Designing a nanobody against a DUF1036 domain-containing protein

The starting design is a 119-residue nanobody that sits against a helix and the neighbouring strands and loops of a DUF1036 domain-containing protein from Hyphomicrobiales. All structures and binding effects here are model predictions, not experimental findings.

Target: MAHGGQAEAAFRVCNQSVTLYNVAIGAEIDKKFATEGWWTLPGNTCVTPIKEDLTDLKLRYVYIYATTATGDSAFEGNWDMCVDTKRFKIEKVQDQPWDCWVRGLVQAKFKEVDTGDTGSWTVFIRPDDKP

Starting nanobody: QVQLVESGGGLVQAGGSLRLSCTASGRTSGIRPAAWFRQAPGKEREFLATVWFSDGKTYYMDSVKGRFTISRDKGKNTVYLQMDSLKPEDTAVYYCTAQSFAGGAQIYWGQGTQVTVSS

Predicted starting complex, target first:
Amino acid sequence: MAHGGQAEAAFRVCNQSVTLYNVAIGAEIDKKFATEGWWTLPGNTCVTPIKEDLTDLKLRYVYIYATTATGDSAFEGNWDMCVDTKRFKIEKVQDQPWDCWVRGLVQAKFKEVDTGDTGSWTVFIRPDDKP
Amino acid sequence: QVQLVESGGGLVQAGGSLRLSCTASGRTSGIRPAAWFRQAPGKEREFLATVWFSDGKTYYMDSVKGRFTISRDKGKNTVYLQMDSLKPEDTAVYYCTAQSFAGGAQIYWGQGTQVTVSS
Repeated sequence: MAHGGQAEAAFRVCNQSVTLYNVAIGAEIDKKFATEGWWTLPGNTCVTPIKEDLTDLKLRYVYIYATTATGDSAFEGNWDMCVDTKRFKIEKVQDQPWDCWVRGLVQAKFKEVDTGDTGSWTVFIRPDDKP
Repeated sequence: QVQLVESGGGLVQAGGSLRLSCTASGRTSGIRPAAWFRQAPGKEREFLATVWFSDGKTYYMDSVKGRFTISRDKGKNTVYLQMDSLKPEDTAVYYCTAQSFAGGAQIYWGQGTQVTVSS
């Protein structure tokens, strides 16, 4: 090993497109589920929303939401969770189907990512192949 | 930018019905959920019901379930609130709101429409 452990990038999101995305993550840490955003993710860059080893955090499932300035989503998600219009960390994401609305928050569709009980995982936003 | 415009409010006798409309204009392709709220004088704004444009799924607060029906016409970018069996306590300004996922998240509100229910 050249320099000891490679502990910096446990859950990464890498944008392989030229389009700028804003990213939010949902995860349960210490028995508390929270969503957090926004990471600005320019084309051809990466961000690391969760820096700790995923197995140390007991995280198998991480939830991701990513959208452009025009509202196009990078992923098709089926999990309703709350986000805010500004930078946020929201605990207790949703007790009821209407919770985000009454809290003045936005109800977004997150995609579930199964990290397979590995210590690190990278999600890719692929290049748009439209001419 | 999205603009929401409500219409259909007015004066109605108790037991009557009204249908509110909320039409979205501008860049509407990013809109996913929409909802109705109301605010009576001296009270906090109250959430009533929500609908998803994509599949039409709905949810209602207990205070209006069975009397109010939210729906949408995806082709017209319009959300409706059918209000039946109206009571004087339903008197309020009714607001349409919609959420868009542009730039992460955006929230839009209409100007409101007055509903007055007389005895």

Numbering runs sequentially along each chain, not by an antibody scheme. The binder's P33, A35, F37, F47, T97 and Q99 surround the target's helical W101. From CDR2, Y59 lies on target P97 and W98, and W52 on target Q107 and K109. CDR3 covers the target's strand residue V106 and reaches its loop at A69 and T70. Each round edits the best design so far, called the parent, and edits always name binder residues.

Round 1 combines W52Y, F101L and G103N, for a large predicted gain. In CDR2, the tryptophan lay against target Q107 and K109, while tyrosine, with its hydroxyl, hydrogen-bonds to Q107 and the backbone of P97. In CDR3, leucine keeps the phenylalanine's contacts with target Y65, V106 and A108 and adds a backbone hydrogen bond to T67. Binder N103 rests on target A69 and pairs its backbone with T68, where glycine paired with A69. The added polar contacts may explain the gain, though no edit can be credited alone. All three enter the parent.

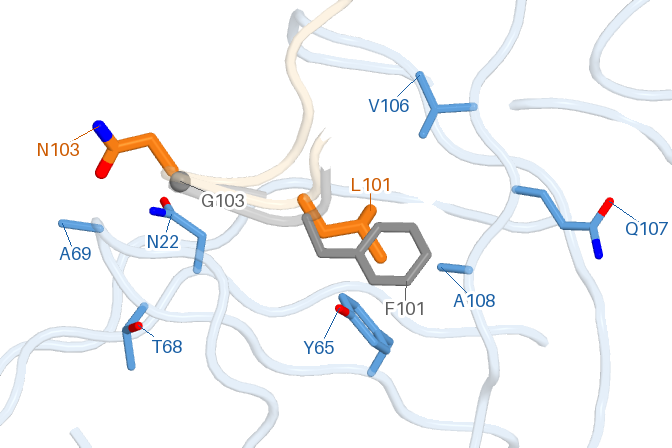
F101L and G103N near target Y65, T68, A69 and V106, with old side chains gray, new ones orange and target residues blue. These views use one predicted model apiece and draw its polar contacts as dashes; the text follows the consensus of the predictions, so the two can differ.

Round 2 tries R32S and I107P, and the variant ranks far worse. It has no reliable placement on the target. In the parent, R32 of CDR1 has no lasting contact, whereas I107 of CDR3 lies against target T85 and V106. Proline restricts the backbone and lacks an amide hydrogen, so it may distort the base of CDR3. The parent stays.

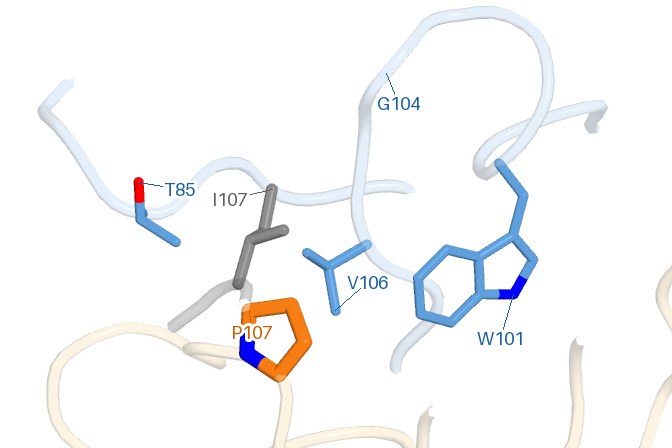
I107P beside target T85, G104 and V106.

Round 3, Q99T with N103T, brings a large predicted loss, and the binder's position becomes uncertain. The parent's Q99 touches target W101 and V106 and hydrogen-bonds to the backbone of L105, while its N103 pairs with target T68. Threonine branches close to the backbone and could reshape CDR3 at either site. Neither edit is kept.

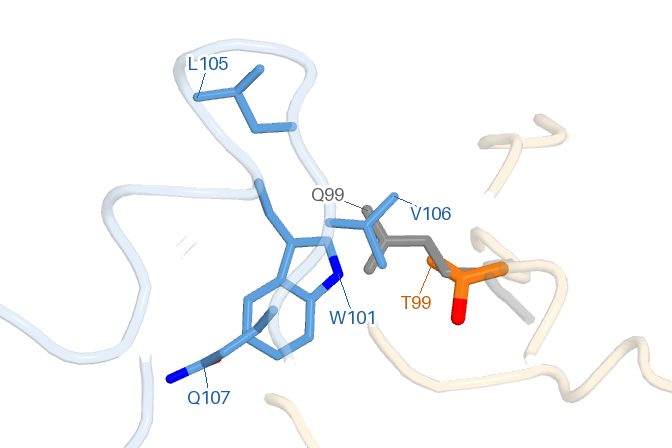
Q99T among target W101, L105, V106 and Q107.

In round 4, Q99V and A105L underperform badly in silico. No dependable complex emerges. Valine cannot make the glutamine's side-chain hydrogen bond, and leucine adds bulk where binder A105 meets target T85 and V106. Crowding is one possible cause, but the edits cannot be separated, and both are dropped.

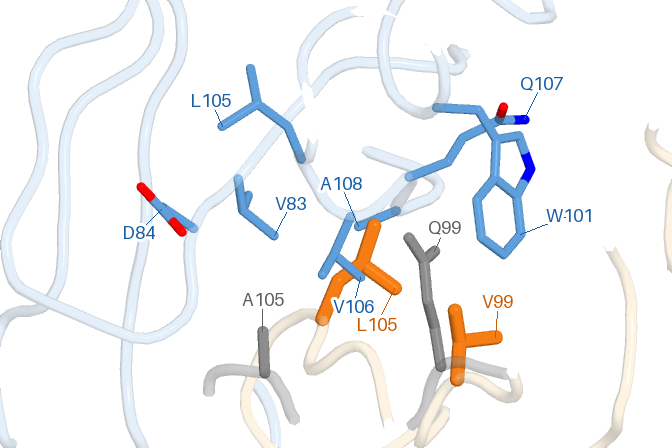
A105L and Q99V, laid onto the parent's pose, near target V83, W101 and V106.

Round 5 introduces R32D, T97S and G104E, which together are predicted to be harmless. Binder position 32 still has no steady partner, and serine at 97 touches target W101 as threonine did. Glutamate leans on target N22 and W38, which glycine only grazed. Binder N103 gains a hydrogen bond to target N22, while Y52 loses its bond to target P97. The changes may offset one another, and the parent is retained.

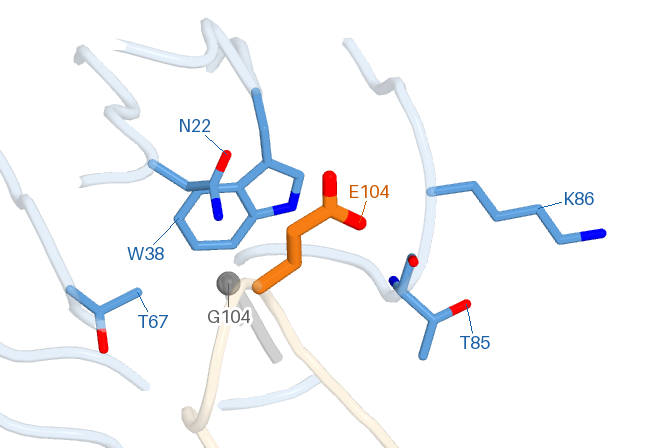
G104E next to target N22, W38 and T67.

Round 6 makes Y59L and Q106R, and the ranking is about level. Leucine gives up the CDR2 tyrosine's contacts with target P97 and W98, and arginine in CDR3 merely brushes target T85 and V106, as glutamine did. Binder M61 picks up target V102, but F47, Y52 and T97 each lose a contact. The contacts do not explain why these losses cost so little. The parent is unchanged.

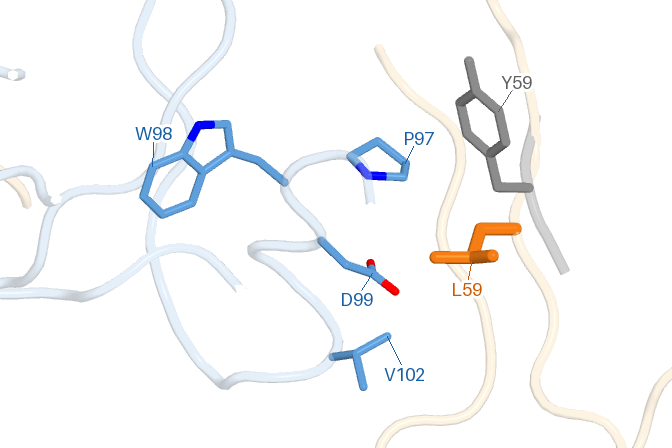
Y59L near target P97, W98 and V102.

Round 7 pairs T50D with G104Y, and the design is predicted to bind much worse. Its docking is unresolved. In the parent, T50 of CDR2 both touches and hydrogen-bonds to target W101, so aspartate may bury a charge against that ring. Tyrosine could also disturb CDR3, although glutamate earlier showed that position 104 can take a side chain. Both edits are discarded.

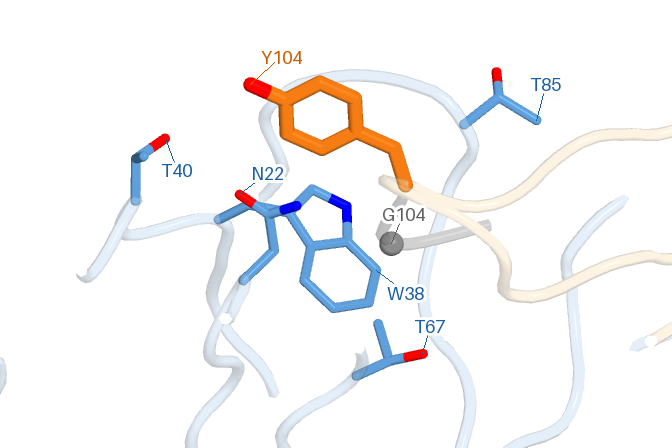
G104Y beside target N22, W38 and T67.

With Y52N and Q99L, round 8 ranks far below the parent. The prediction settles on no trustworthy arrangement. Asparagine is probably too short to reach target P97 and Q107 as tyrosine does, and leucine puts a branched, nonpolar group where glutamine bonded to target L105. Either could matter, and neither goes forward.

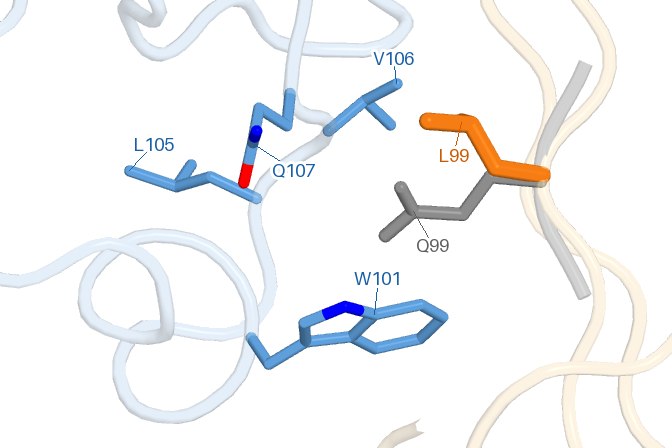
Q99L, laid onto the parent's pose, near target W101, L105 and V106.

Round 9 tests Q106E and I107L, with essentially no predicted change. Binder position 106 remains at the fringe, and leucine at 107 keeps target V106 but lets go of T85. Binder L101 loses its packing on target Y65, V106 and A108, while G104 gains backbone hydrogen bonds to target Y65 and T67, and A34 meets target W101. CDR3 seems to trade one set of contacts for another. The parent stands.

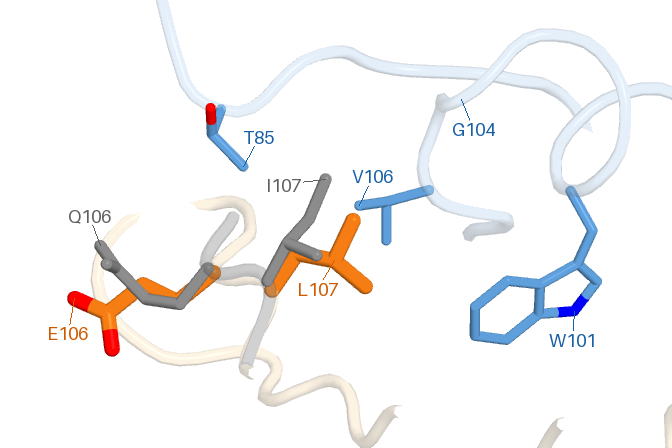
I107L and Q106E near target T85 and V106.

Round 10 brings P33L and T97V, a pair predicted to be harmful. Both positions still touch target W101, and the CDR1 leucine also reaches Q107. However, binder Y52 loses its bond to target P97, and binder L101 comes away from target V106 and A108. Extra bulk beside the tryptophan may shift the binder, but round 9 absorbed similar losses at L101, so the explanation is incomplete. The edits are set aside.

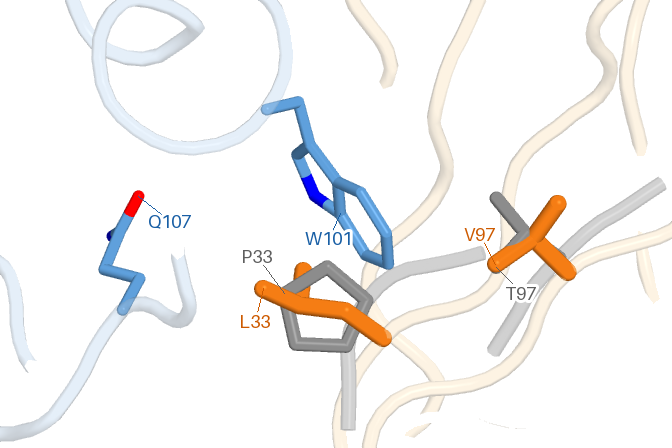
P33L and T97V beside target W101 and Q107.

In round 11, T50M with Q99W ranks worse. Methionine still touches target W101 without the threonine's hydrogen bond, and the new tryptophan covers target W101 and V106 without the glutamine's bond to L105. Binder G104 gains a bond to target T67, but Y52, T97 and L101 each lose a contact. Two larger side chains may overfill the space around the target's ring. Neither is adopted.

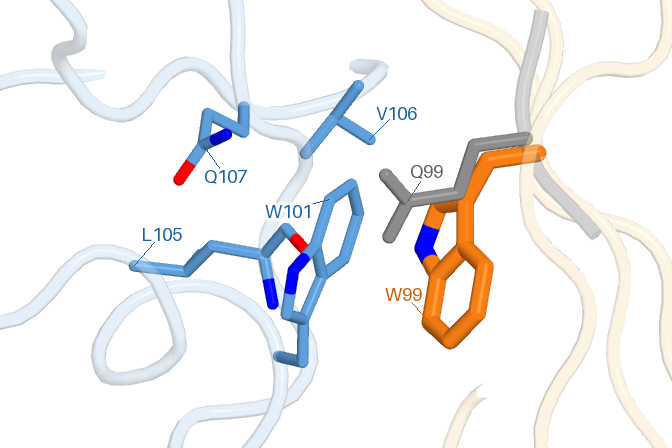
Q99W among target W101, L105 and V106.

Round 12 applies L101N and G104S, and the predicted loss is large. The binder can no longer be placed with confidence. Asparagine puts a polar amide where leucine met target Y65, V106 and A108, a poor match for that largely nonpolar patch. Serine may also restrict the loop at a glycine that scarcely touched the target. The parent carries on.

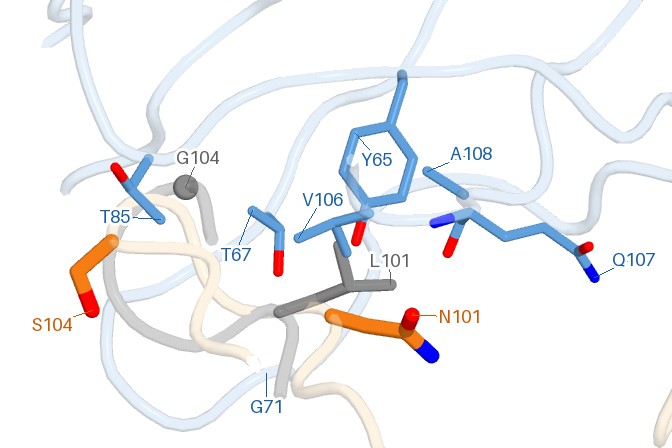
L101N and G104S near target Y65, T67, V106 and A108.

Round 13, A34H with N103I, underperforms by a wide margin in silico and yields no convincing binding geometry. Histidine needs far more room than the CDR1 alanine, which only skims target W101. Isoleucine, like threonine earlier, branches near the backbone, which may hinder the pairing of binder position 103 with target T68. Both edits are left behind.

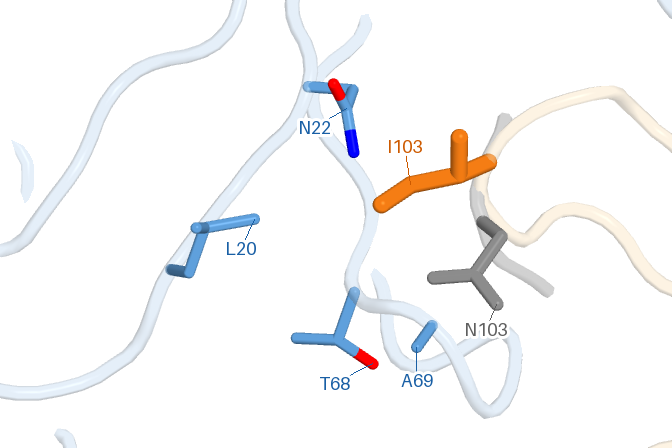
N103I beside target N22, T68 and A69.

Round 14 makes S29F and Q99A, and the design is predicted to bind far better. The CDR1 serine had no stable partner, while phenylalanine rests on target T70. Alanine keeps target V106 but gives up W101 and the bond to L105, so that bond is evidently dispensable here. Binder P33 now reaches target V106 and Q107, and R32 bonds to the backbone of target G71, though Y52 loses its earlier hydrogen bonds. Every larger replacement at 99 came in a losing variant, so a small residue may let CDR1 settle closer, although phenylalanine could equally drive the gain. Both edits join the parent.

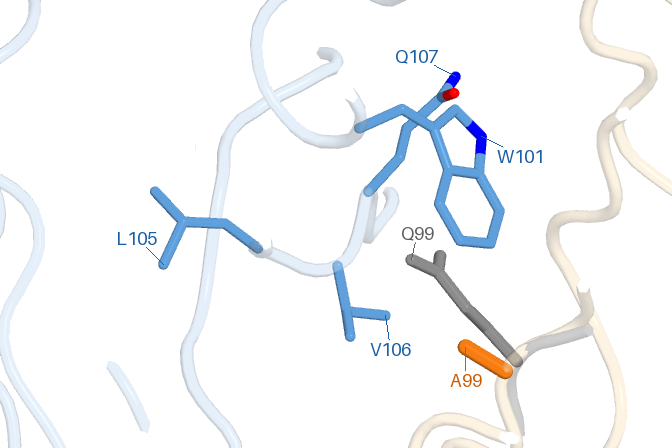
Q99A among target W101, L105, V106 and Q107.

Round 15 edits CDR1 with R32K and P33G, and the variant outperforms the parent in silico. Lysine preserves the arginine's bond to the backbone of target G71. Glycine sheds the proline's packing on target W101, V106 and Q107, leaving only a faint touch on W101. That tryptophan now meets binder A99 and hydrogen-bonds to Y52, which also regains target P97. In exchange, Y52 loses target K109 and a bond to the Q107 backbone, and binder D55 loses a salt bridge to K109. Removing proline may let the tryptophan seat better. Both edits are carried forward.

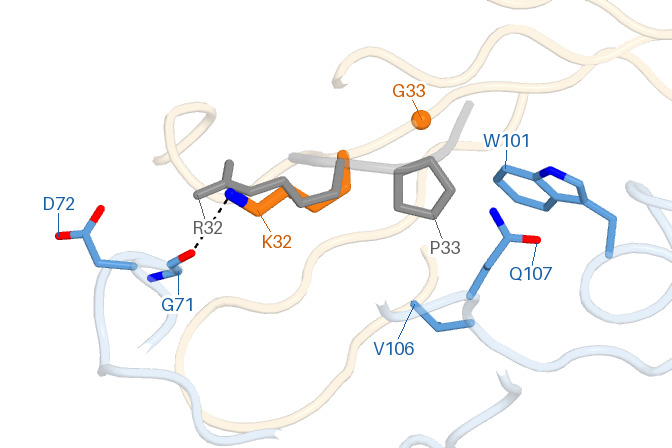
P33G and R32K near target G71, W101, V106 and Q107.

Round 16 tries T50I and A102L, and the result ranks far worse. Isoleucine touches target W101 but cannot make the threonine's hydrogen bond, and the CDR3 leucine sits on target T70 as alanine did. Binder F29 and K32 lose their hold on target T70 and G71, perhaps displaced by leucine, and F37 moves from target W101 to V102. New CDR3 contacts with target A69 and V83 apparently do not compensate. The parent stays.

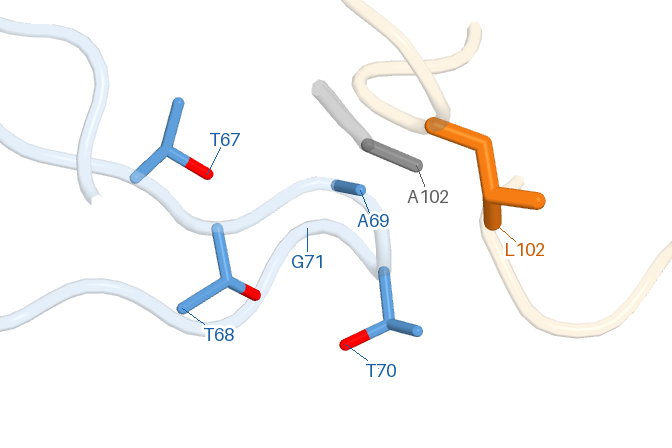
A102L beside target T68, A69, T70 and G71.

The best design overall comes from round 15. It carries S29F, R32K, P33G, W52Y, Q99A, F101L and G103N, ranks far better than the start and has a confidently predicted interface.

Final nanobody: QVQLVESGGGLVQAGGSLRLSCTASGRTFGIKGAAWFRQAPGKEREFLATVYFSDGKTYYMDSVKGRFTISRDKGKNTVYLQMDSLKPEDTAVYYCTAASLANGAQIYWGQGTQVTVSS

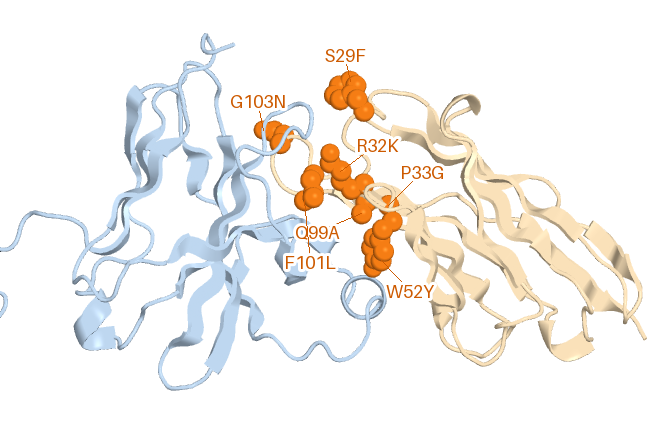
The whole final complex, with the target pale blue, the binder pale orange and side chains that differ from the start as orange spheres.

Since edits always came in groups, advice on single positions is inferred. The predictions favor a roomy cradle for target W101, with aromatic walls at binder F37 and F47, small residues at 33, 35, 97 and 99, and hydrogen bonds from T50 and Y52. Along the target's strands, they favor nonpolar side chains around V106, supplied by binder A99, L101, A105 and I107. At the target's loop from T68 to G71, they favor an aromatic residue at binder 29, a long basic one at 32, a small one at 102 and asparagine at 103. Binder positions 59 and 106 appear more forgiving. The predictions disfavor added bulk or charge beside the target's tryptophan, and within the binder they disfavor replacing T50, a polar residue at 101, threonine or isoleucine at 103, and proline at 107.